# Editing a nanobody against a Thermus SWIM-type domain-containing protein

The target is a SWIM-type domain-containing protein from Thermus.

Target sequence: MPLKERLFQTLSKLEKAKALLGKVHPVAGMDGIFVVESEAQPGKRYLVDLEAETCTCPAYAQGKTRPCKHQVAVVLSLWLREKRERAQARTEARAAERPVA

Starting nanobody, numbered sequentially along the chain: QVQLQESGGGLVQAGGSLRLSCAASGHVSSIDIMGWFRQAPGKEREFVGAILWRGSGTSYADSVKDRFTISRDNAKNTVYLEMNNLKPEDTAVYYCAAATELRGTTLSASNFDYWGQGTQVTVSS

Predicted complex (target, then binder):
Amino acid sequence: MPLKERLFQTLSKLEKAKALLGKVHPVAGMDGIFVVESEAQPGKRYLVDLEAETCTCPAYAQGKTRPCKHQVAVVLSLWLREKRERAQARTEARAAERPVA
Amino acid sequence: QVQLQESGGGLVQAGGSLRLSCAASGHVSSIDIMGWFRQAPGKEREFVGAILWRGSGTSYADSVKDRFTISRDNAKNTVYLEMNNLKPEDTAVYYCAAATELRGTTLSASNFDYWGQGTQVTVSS
Repeated sequence: MPLKERLFQTLSKLEKAKALLGKVHPVAGMDGIFVVESEAQPGKRYLVDLEAETCTCPAYAQGKTRPCKHQVAVVLSLWLREKRERAQARTEARAAERPVA
Repeated sequence: QVQLQESGGGLVQAGGSLRLSCAASGHVSSIDIMGWFRQAPGKEREFVGAILWRGSGTSYADSVKDRFTISRDNAKNTVYLEMNNLKPEDTAVYYCAAATELRGTTLSASNFDYWGQGTQVTVSS
């Protein structure tokens, strides 16, 4: 597969995952387990297990798309959370280092 | 449809151990999460623990953490609850439950679709 085509597929999957960011929810009490709301079927939810690298959605279950957009959305949501947390820690560290008058 | 049958309950002395089994039948491929709940007389049904049907995730109530272990044998469509260092306060009817689609983000009883009939565990002092 040509480079452009491979990268377009990756970029398209990232765009689909970005649309899911508000629909990713951790399962309380289960580390690394997430529920992702379906865009196509209101009320439908899929279970993502990060450690096993699985999703219960049809695209993943049928082997059509791996990783699926739901898995990418979970990882993207964690990556963005980590970015915010690192930025906040730097702000707090700088505030704590200010000279006392 | 999913059918669940618990077994392995009984009378045990405090400090003892017991292993419960829950055999699933029917449309077992639709199961996402298996859970264990318990209900003592005059009390509400309470969460004990849960395990993913596929994958490795588990969760336990704080009151049983480090004493109870949930495991799974997919070849037998069975989940187990290994209970160690049992206390009189663990006396209850224990229920197996299955969620075929988790409707919430919590492991509350209302999010489990199918239930077994329960098995009695009695811990004597």

Every structure and binding outcome here was computed, and none was measured.

## Mutant 1: R54E/L102I

The binder's R54, in CDR2, grazed target D49 and T56, while L102 in CDR3 rested on target V27. The predicted verdict on R54E/L102I was detrimental. No reliable pose emerged to separate the charge reversal from the reshaped side chain. The starting design remained the current lead.

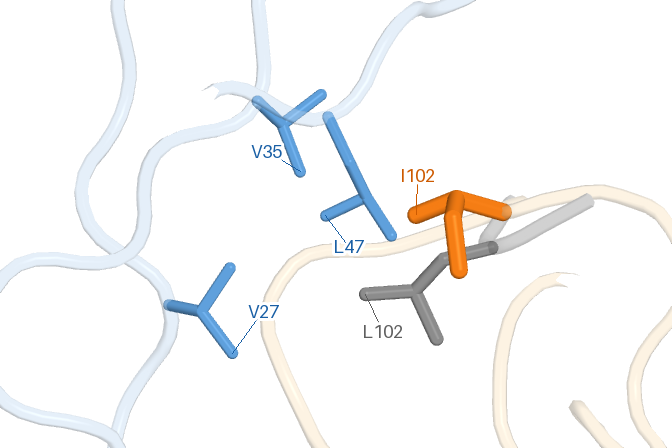
L102I near target V27, V35 and L47, with the old side chain gray, the new one orange and target residues blue. Each close-up shows one of several predicted models, with close polar atoms joined by dashes; the text goes by what most predictions agree on, which may be fewer bonds.

## Mutant 2: I51T/L102R

Binder I51 in CDR2 brushed target M30, and L102 lay against target V27. With I51T/L102R introduced, predicted binding declined. The complex could not be modelled confidently, though both edits put polar groups near greasy surfaces, a possible cost.

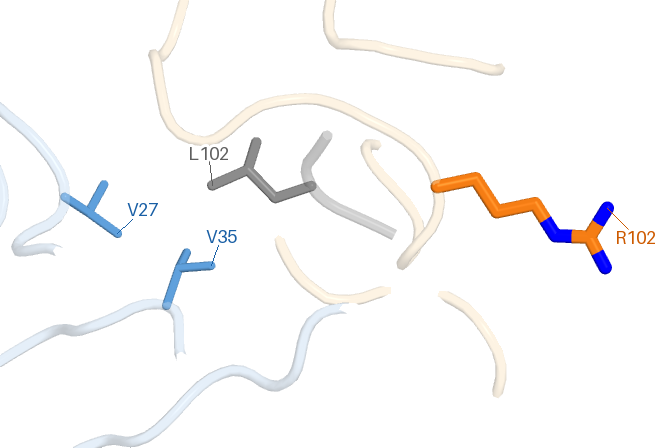
L102R laid onto the earlier design's pose, with target V27 and V35.

## Mutant 3: L52F/T105R

Binder L52 sat against target M30, I33 and D49. In CDR3, T105 touched target H25 and shared a backbone hydrogen bond with A28. Against the current lead, L52F/T105R likely lost on predicted binding. Either larger side chain may have crowded the interface, but no trustworthy pose was available to check.

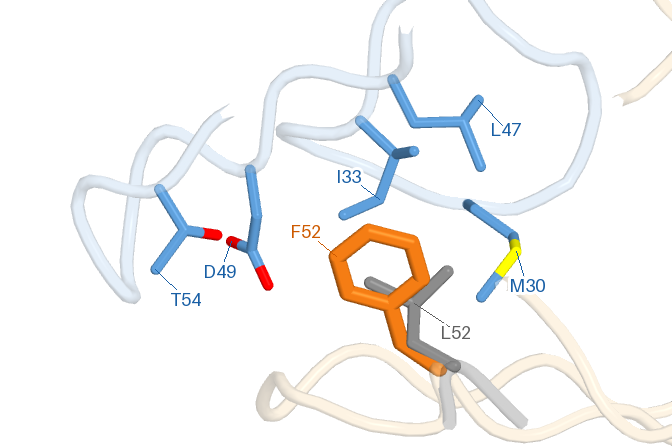
L52F with target M30, I33, L47, D49 and T54.

## Mutant 4: L52I/S56R

Binder L52 leaned on target M30, I33 and D49, while S56 hydrogen-bonded to target D49 through its backbone. The L52I/S56R mutant was predicted to gain affinity and became the current lead.

I52 kept target M30 and I33 and exchanged D49 for L47, a more natural partner for a hydrocarbon. R56 retained the backbone bond, lay along target E51 and A52, and hydrogen-bonded to the E51 backbone. Binder R54 also gained a backbone bond to target T54. Better hydrophobic packing and arginine's reach toward an acidic loop could both have helped.

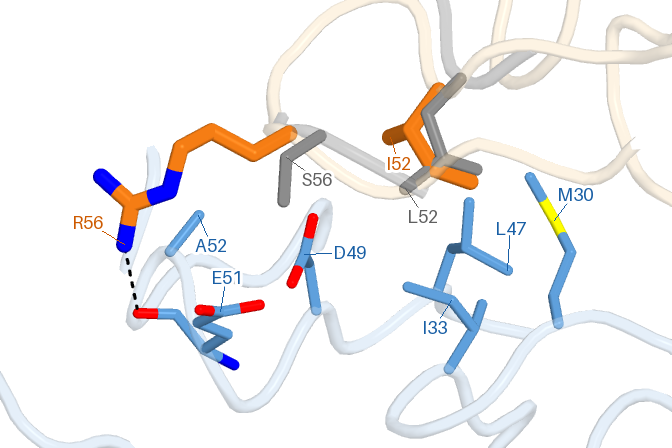
L52I/S56R with target M30, I33, L47, D49, E51 and A52.

## Mutant 5: I52E/R56K

Binder I52 contacted target M30, I33 and L47, and R56 engaged target D49, E51 and A52. In the predictions, I52E/R56K appeared neutral and was not kept.

E52 left target M30 and sat near the like-charged D49, while K56 lost target E51. Binder I33 picked up target M30, which perhaps compensated, but the contacts do not really explain the tie.

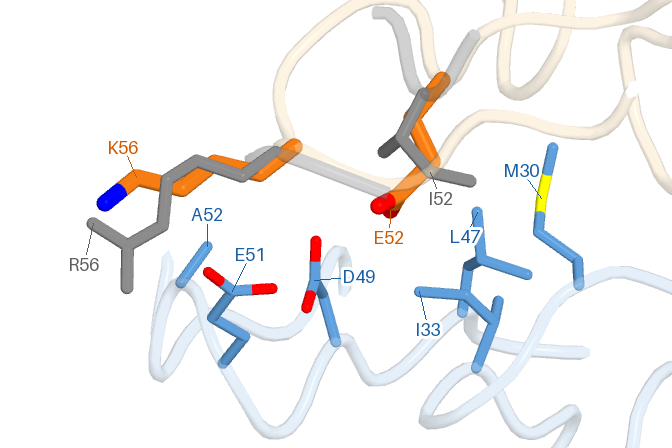
I52E/R56K with target M30, I33, L47, D49, E51 and A52.

## Mutant 6: R103D

In the current lead, CDR3 residue R103 only skimmed target R45. The computed effect of R103D on binding was negative. D103 skimmed R45 too, so offering an opposite charge produced no salt bridge, and the contacts leave the loss unexplained.

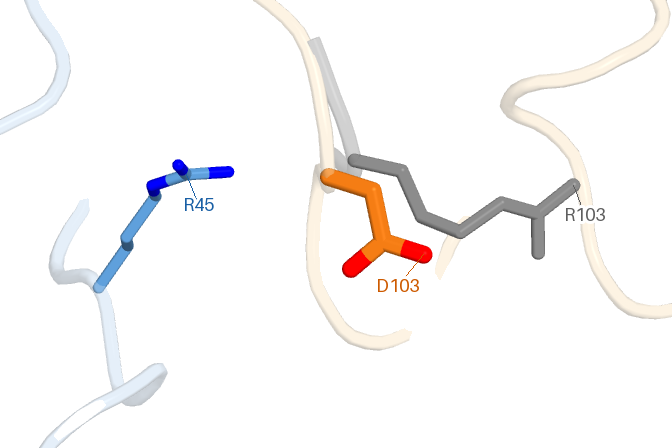
R103D beside target R45.

## Mutant 7: S59D

Binder S59 in CDR2 hydrogen-bonded to the backbone of target G29 and nestled against M30. The predicted verdict on S59D was strongly detrimental.

D59 touched both residues but lost the bond. Binder I33 also let go of target L47, and binder E101 of target K44 and R45. Serine's hydroxyl can donate a hydrogen bond whereas charged aspartate cannot, which probably mattered here.

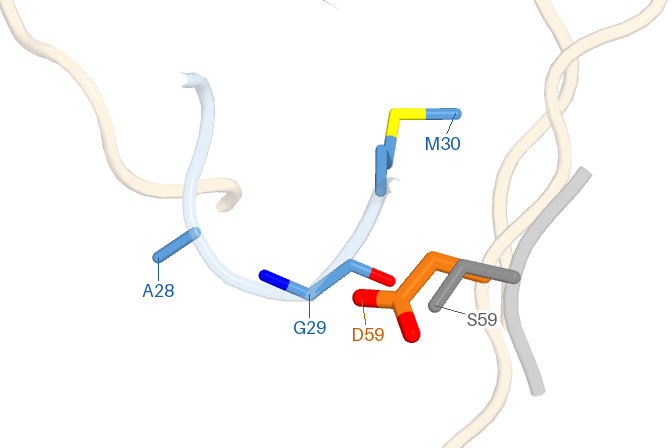
S59D with target A28, G29 and M30.

## Mutant 8: L102F

Binder L102 rested on target V27. When L102F was introduced, predicted binding improved, making this the current lead.

The ring spanned target V27 and V35. Covering more of that hydrophobic patch apparently outweighed the loss of binder E101's contacts with target K44 and R45.

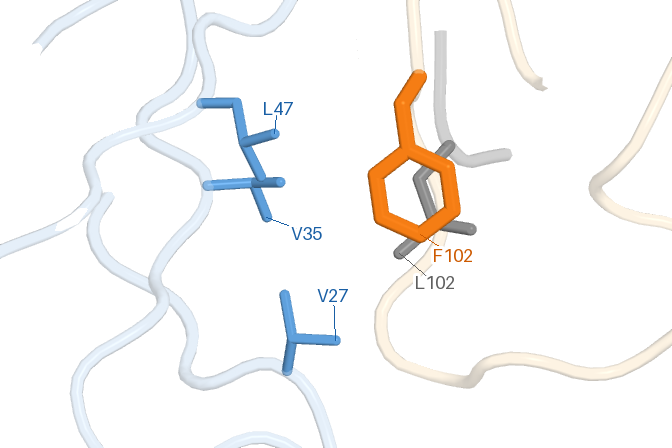
L102F with target V27, V35 and L47.

## Mutant 9: I51M/G55D/S59D

Binder I51 brushed target M30, G55 lay loosely by target D49, A52 and T54, and S59 bonded to the target G29 backbone. Against the current lead, I51M/G55D/S59D likely lost heavily on predicted binding.

There was no dependable pose. S59D had already been costly alone, and G55D may have added repulsion from target D49.

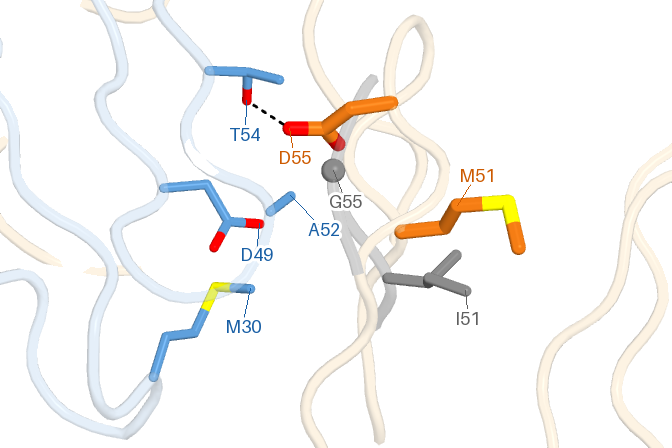
G55D and I51M with target M30, D49, A52 and T54.

## Mutant 10: I52P/T105V/T106I

Binder I52 met target M30, I33 and L47. T105 shared a backbone bond with target A28, which T106 only grazed. The I52P/T105V/T106I mutant was predicted to lose a great deal of affinity.

V105 kept the backbone bond and touched target H25, and I106 remained peripheral. P52 held only target I33. Binder R54 and R56 lost hydrogen bonds, although R56 gained a salt bridge to target E51. Proline distorting CDR2 is a plausible but untested cause.

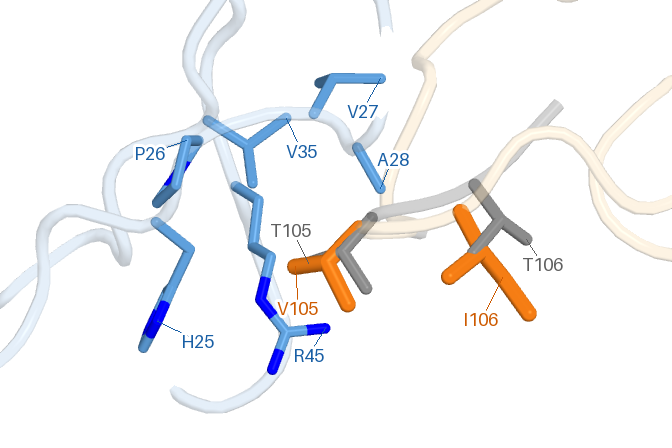
T105V/T106I with target H25, P26, V27, A28, V35 and R45.

## Mutant 11: R56S/G57S

Binder R56 engaged target E51 and A52, and both it and G57 made backbone bonds to target D49. In the predictions, R56S/G57S appeared to compromise binding.

S57 touched target I33 and hydrogen-bonded to D49, but S56 was left with only a faint contact to D49. Giving up arginine's reach may have cost more than the new contacts returned.

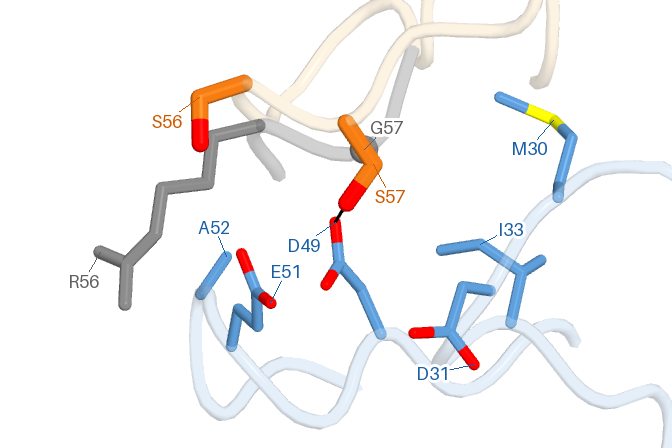
R56S/G57S with target M30, D31, I33, D49, E51 and A52.

## Mutant 12: G55A/F102L/T105R

Binder G55 skirted target D49, A52 and T54, F102 covered target V27 and V35, and T105 bonded to the target A28 backbone. The computed effect of G55A/F102L/T105R was strongly negative.

No convincing pose formed. F102L undid an earlier gain, and the other edits may have added crowding.

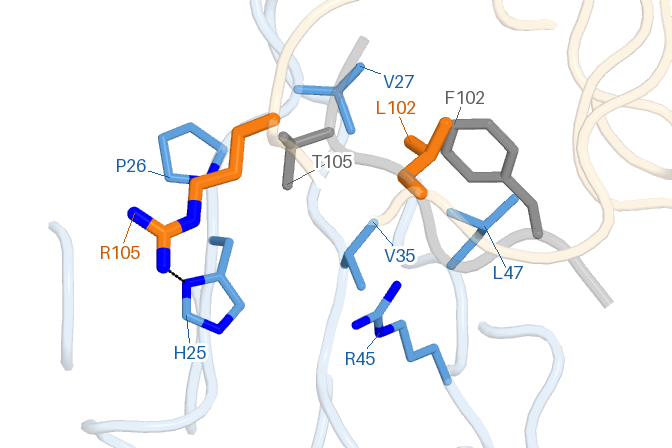
T105R and F102L with target H25, P26, V27, V35, R45 and L47.

## Mutant 13: G55S/R103K

Binder G55 sat lightly against target D49, A52 and T54, and R103 now made a backbone bond to target R45. The predicted verdict on G55S/R103K was severely detrimental.

K103 preserved its bond, and S55 gained one to target D49. However, binder R54 and R56 lost their backbone bonds to target T54 and D49, and binder I33 left target L47. This stretch of CDR2 may depend on glycine's flexibility, although position 55 was never edited alone.

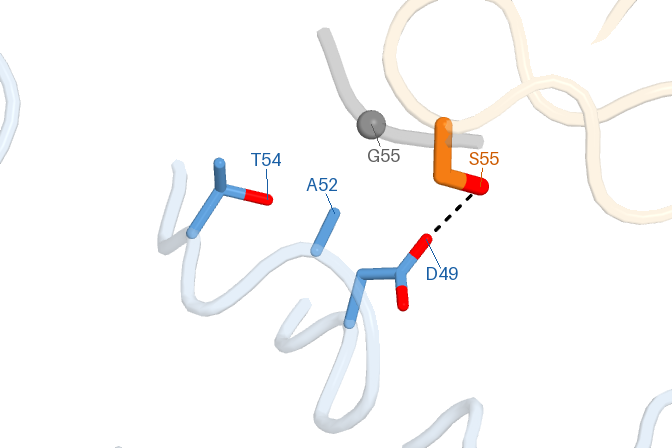
G55S with target D49, A52 and T54.

## Mutant 14: T58R/F102I

Binder T58 in CDR2 grazed target G29 and M30, while F102 covered target V27 and V35. With T58R/F102I introduced, predicted binding declined.

R58 stayed marginal. I102 touched target V35, R45 and L47 and made a backbone bond to R45, but abandoned V27. That valine may matter more than the added contacts, though T58R could share the blame.

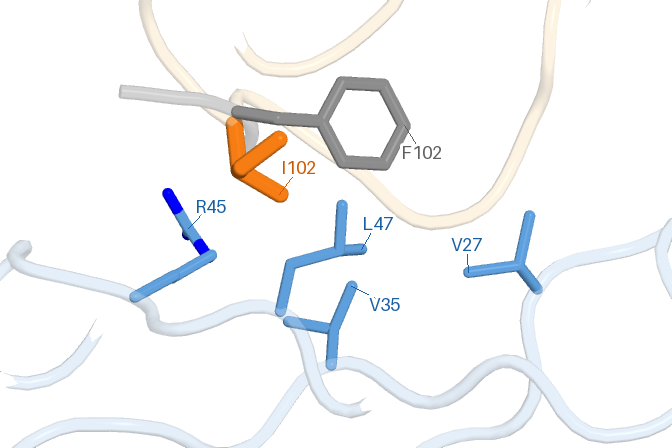
F102I with target V27, V35, R45 and L47.

## Mutant 15: G57V/R103D/D113N

Binder G57 and R103 made backbone bonds to target D49 and R45, respectively, and D113 in CDR3 had no lasting target contact. G57V/R103D/D113N likely won on predicted binding and took over as the current lead.

V57 traded its bond for packing on target M30 and I33. D103 kept its bond and settled against target R45, while N113 stayed clear. Binder I33 and I52 lost target L47, and binder R54 its bond to target T54. Valine's hydrophobic contact is an attractive explanation, since R103D alone had hurt an earlier lead, but no mutant isolated it.

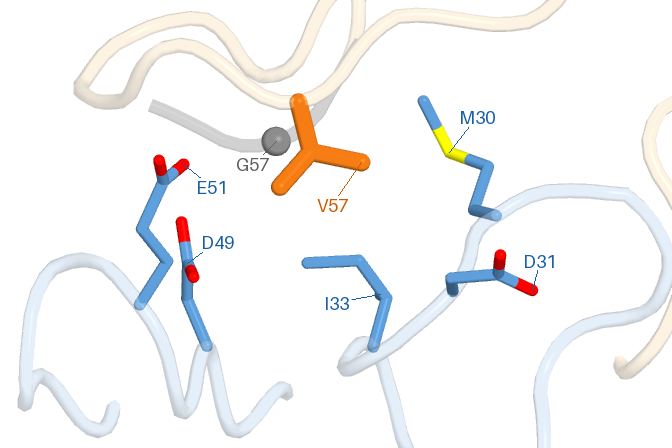
G57V with target M30, D31, I33, D49 and E51.

## Mutant 16: I33P/A50P/T106R

Binder I33 in CDR1 brushed target M30 and L47, A50 brushed target M30, and T106 brushed target A28. The I33P/A50P/T106R mutant was predicted to lose much of its affinity.

It yielded no credible pose. Proline removes a backbone hydrogen-bond donor, so the new prolines may have disturbed the strands supporting the binding loops.

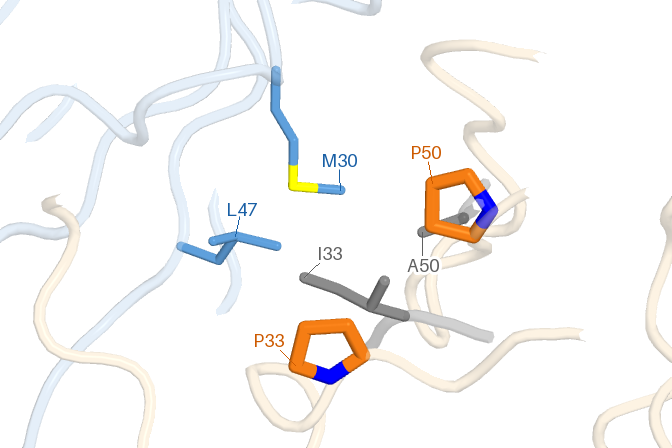
I33P/A50P with target M30 and L47.

## Mutant 17: G104H/S108R

In CDR3, G104 made glancing contact with target V27 and V35, and S108 had no stable partner. In the predictions, G104H/S108R appeared neutral and was set aside.

Neither new side chain engaged further. Binder F102 slipped off target V35 and binder T105 off target H25, with no clear penalty.

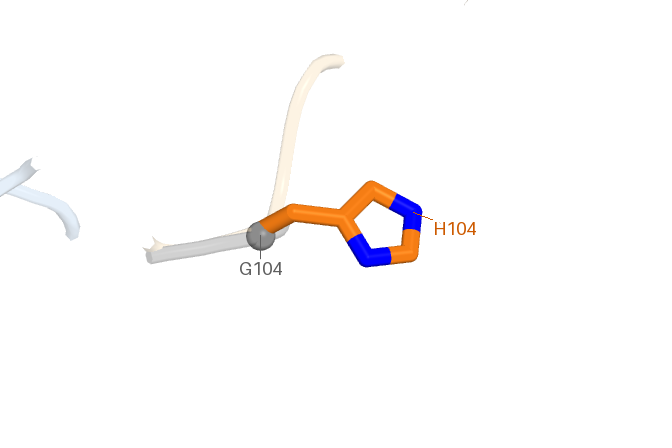
G104H, with no target residue close enough to draw.

## Mutant 18: G104H/A109P

Binder G104 skimmed target V27 and V35, while A109 in CDR3 lacked any persistent contact. The computed effect of G104H/A109P was neutral, leaving the current lead unchanged.

Both positions stayed peripheral, which may explain the tolerance. The same V35 and H25 contacts went, along with a salt bridge from binder E101 to target K44.

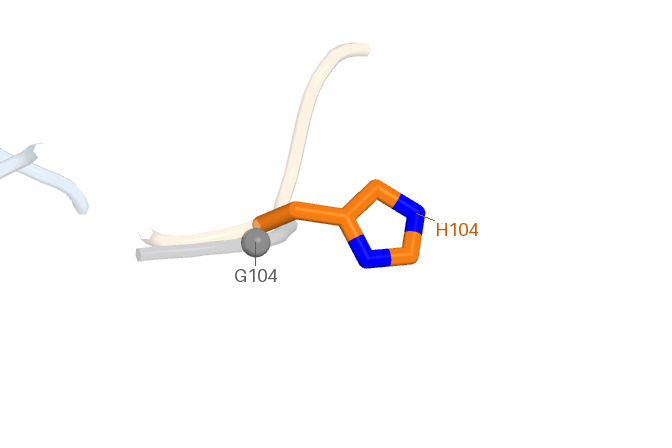
G104H, with no target residue near enough to show.

## Mutant 19: G104H

Binder G104 lay at the fringe of target V27 and V35. The predicted verdict on G104H alone was inconsequential, and it was not adopted.

H104 remained at the fringe. Binder E101 again lost target K44 and binder F102 lost target V35, suggesting that neither contact was indispensable in this lead.

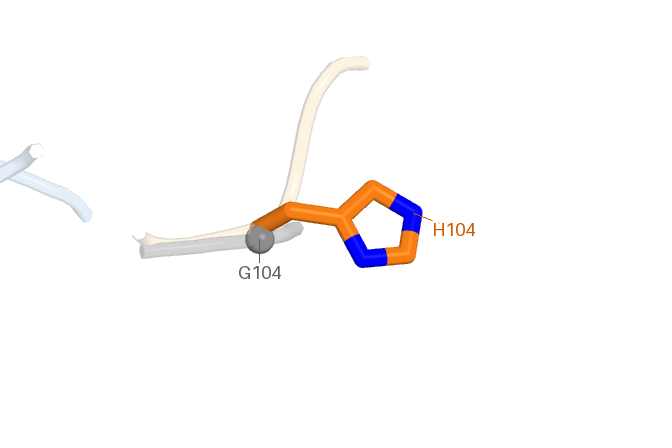
G104H, with no target residue within drawing range.

## What this target wants from a binder

The best design was mutant 15, carrying L52I/S56R/G57V/L102F/R103D/D113N. It had a confidently modelled interface and was predicted to bind far better than the start.

Final sequence: QVQLQESGGGLVQAGGSLRLSCAASGHVSSIDIMGWFRQAPGKEREFVGAIIWRGRVTSYADSVKDRFTISRDNAKNTVYLEMNNLKPEDTAVYYCAAATEFDGTTLSASNFNYWGQGTQVTVSS

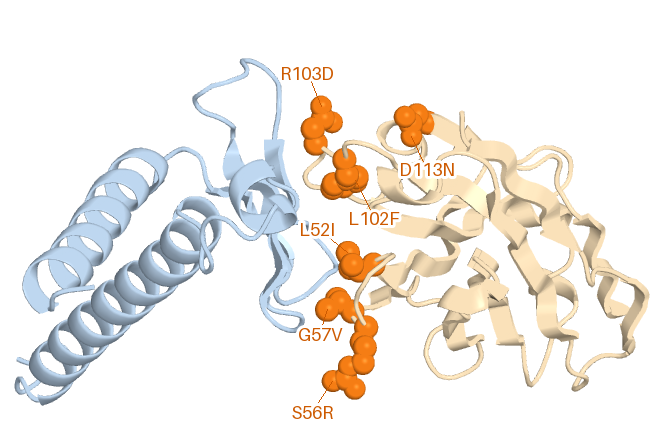
The final complex, with the target pale blue, the binder pale orange and side chains that differ from the start as orange spheres.

The predictions favor hydrophobic cover on two target patches. Binder I52 and V57 packed on target M30 and I33, while binder F102 covered target V27, V35 and L47, with binder L107 bridging V27 and M30. Phenylalanine at 102 was the only edit that helped when tested alone. Position 52 was less strict, accepting glutamate alongside R56K.

Around those patches, the predictions favor a small hydrogen-bond donor at binder position 59 for the target G29 backbone, and a long, positive side chain at 56, where arginine formed a salt bridge with target E51. CDR3 held on through backbone bonds from D103 to target R45 and from T105 to target A28. The value of aspartate at 103 remained uncertain, and binder E101's salt bridge to target K44 looked dispensable.

The clearest thing to avoid is aspartate at binder position 59. Replacing G55, putting arginine at 105, and placing proline at 33, 50 or 52 also accompanied predicted losses, though always with other edits. The edits tried at 104, 108 and 109 made little difference.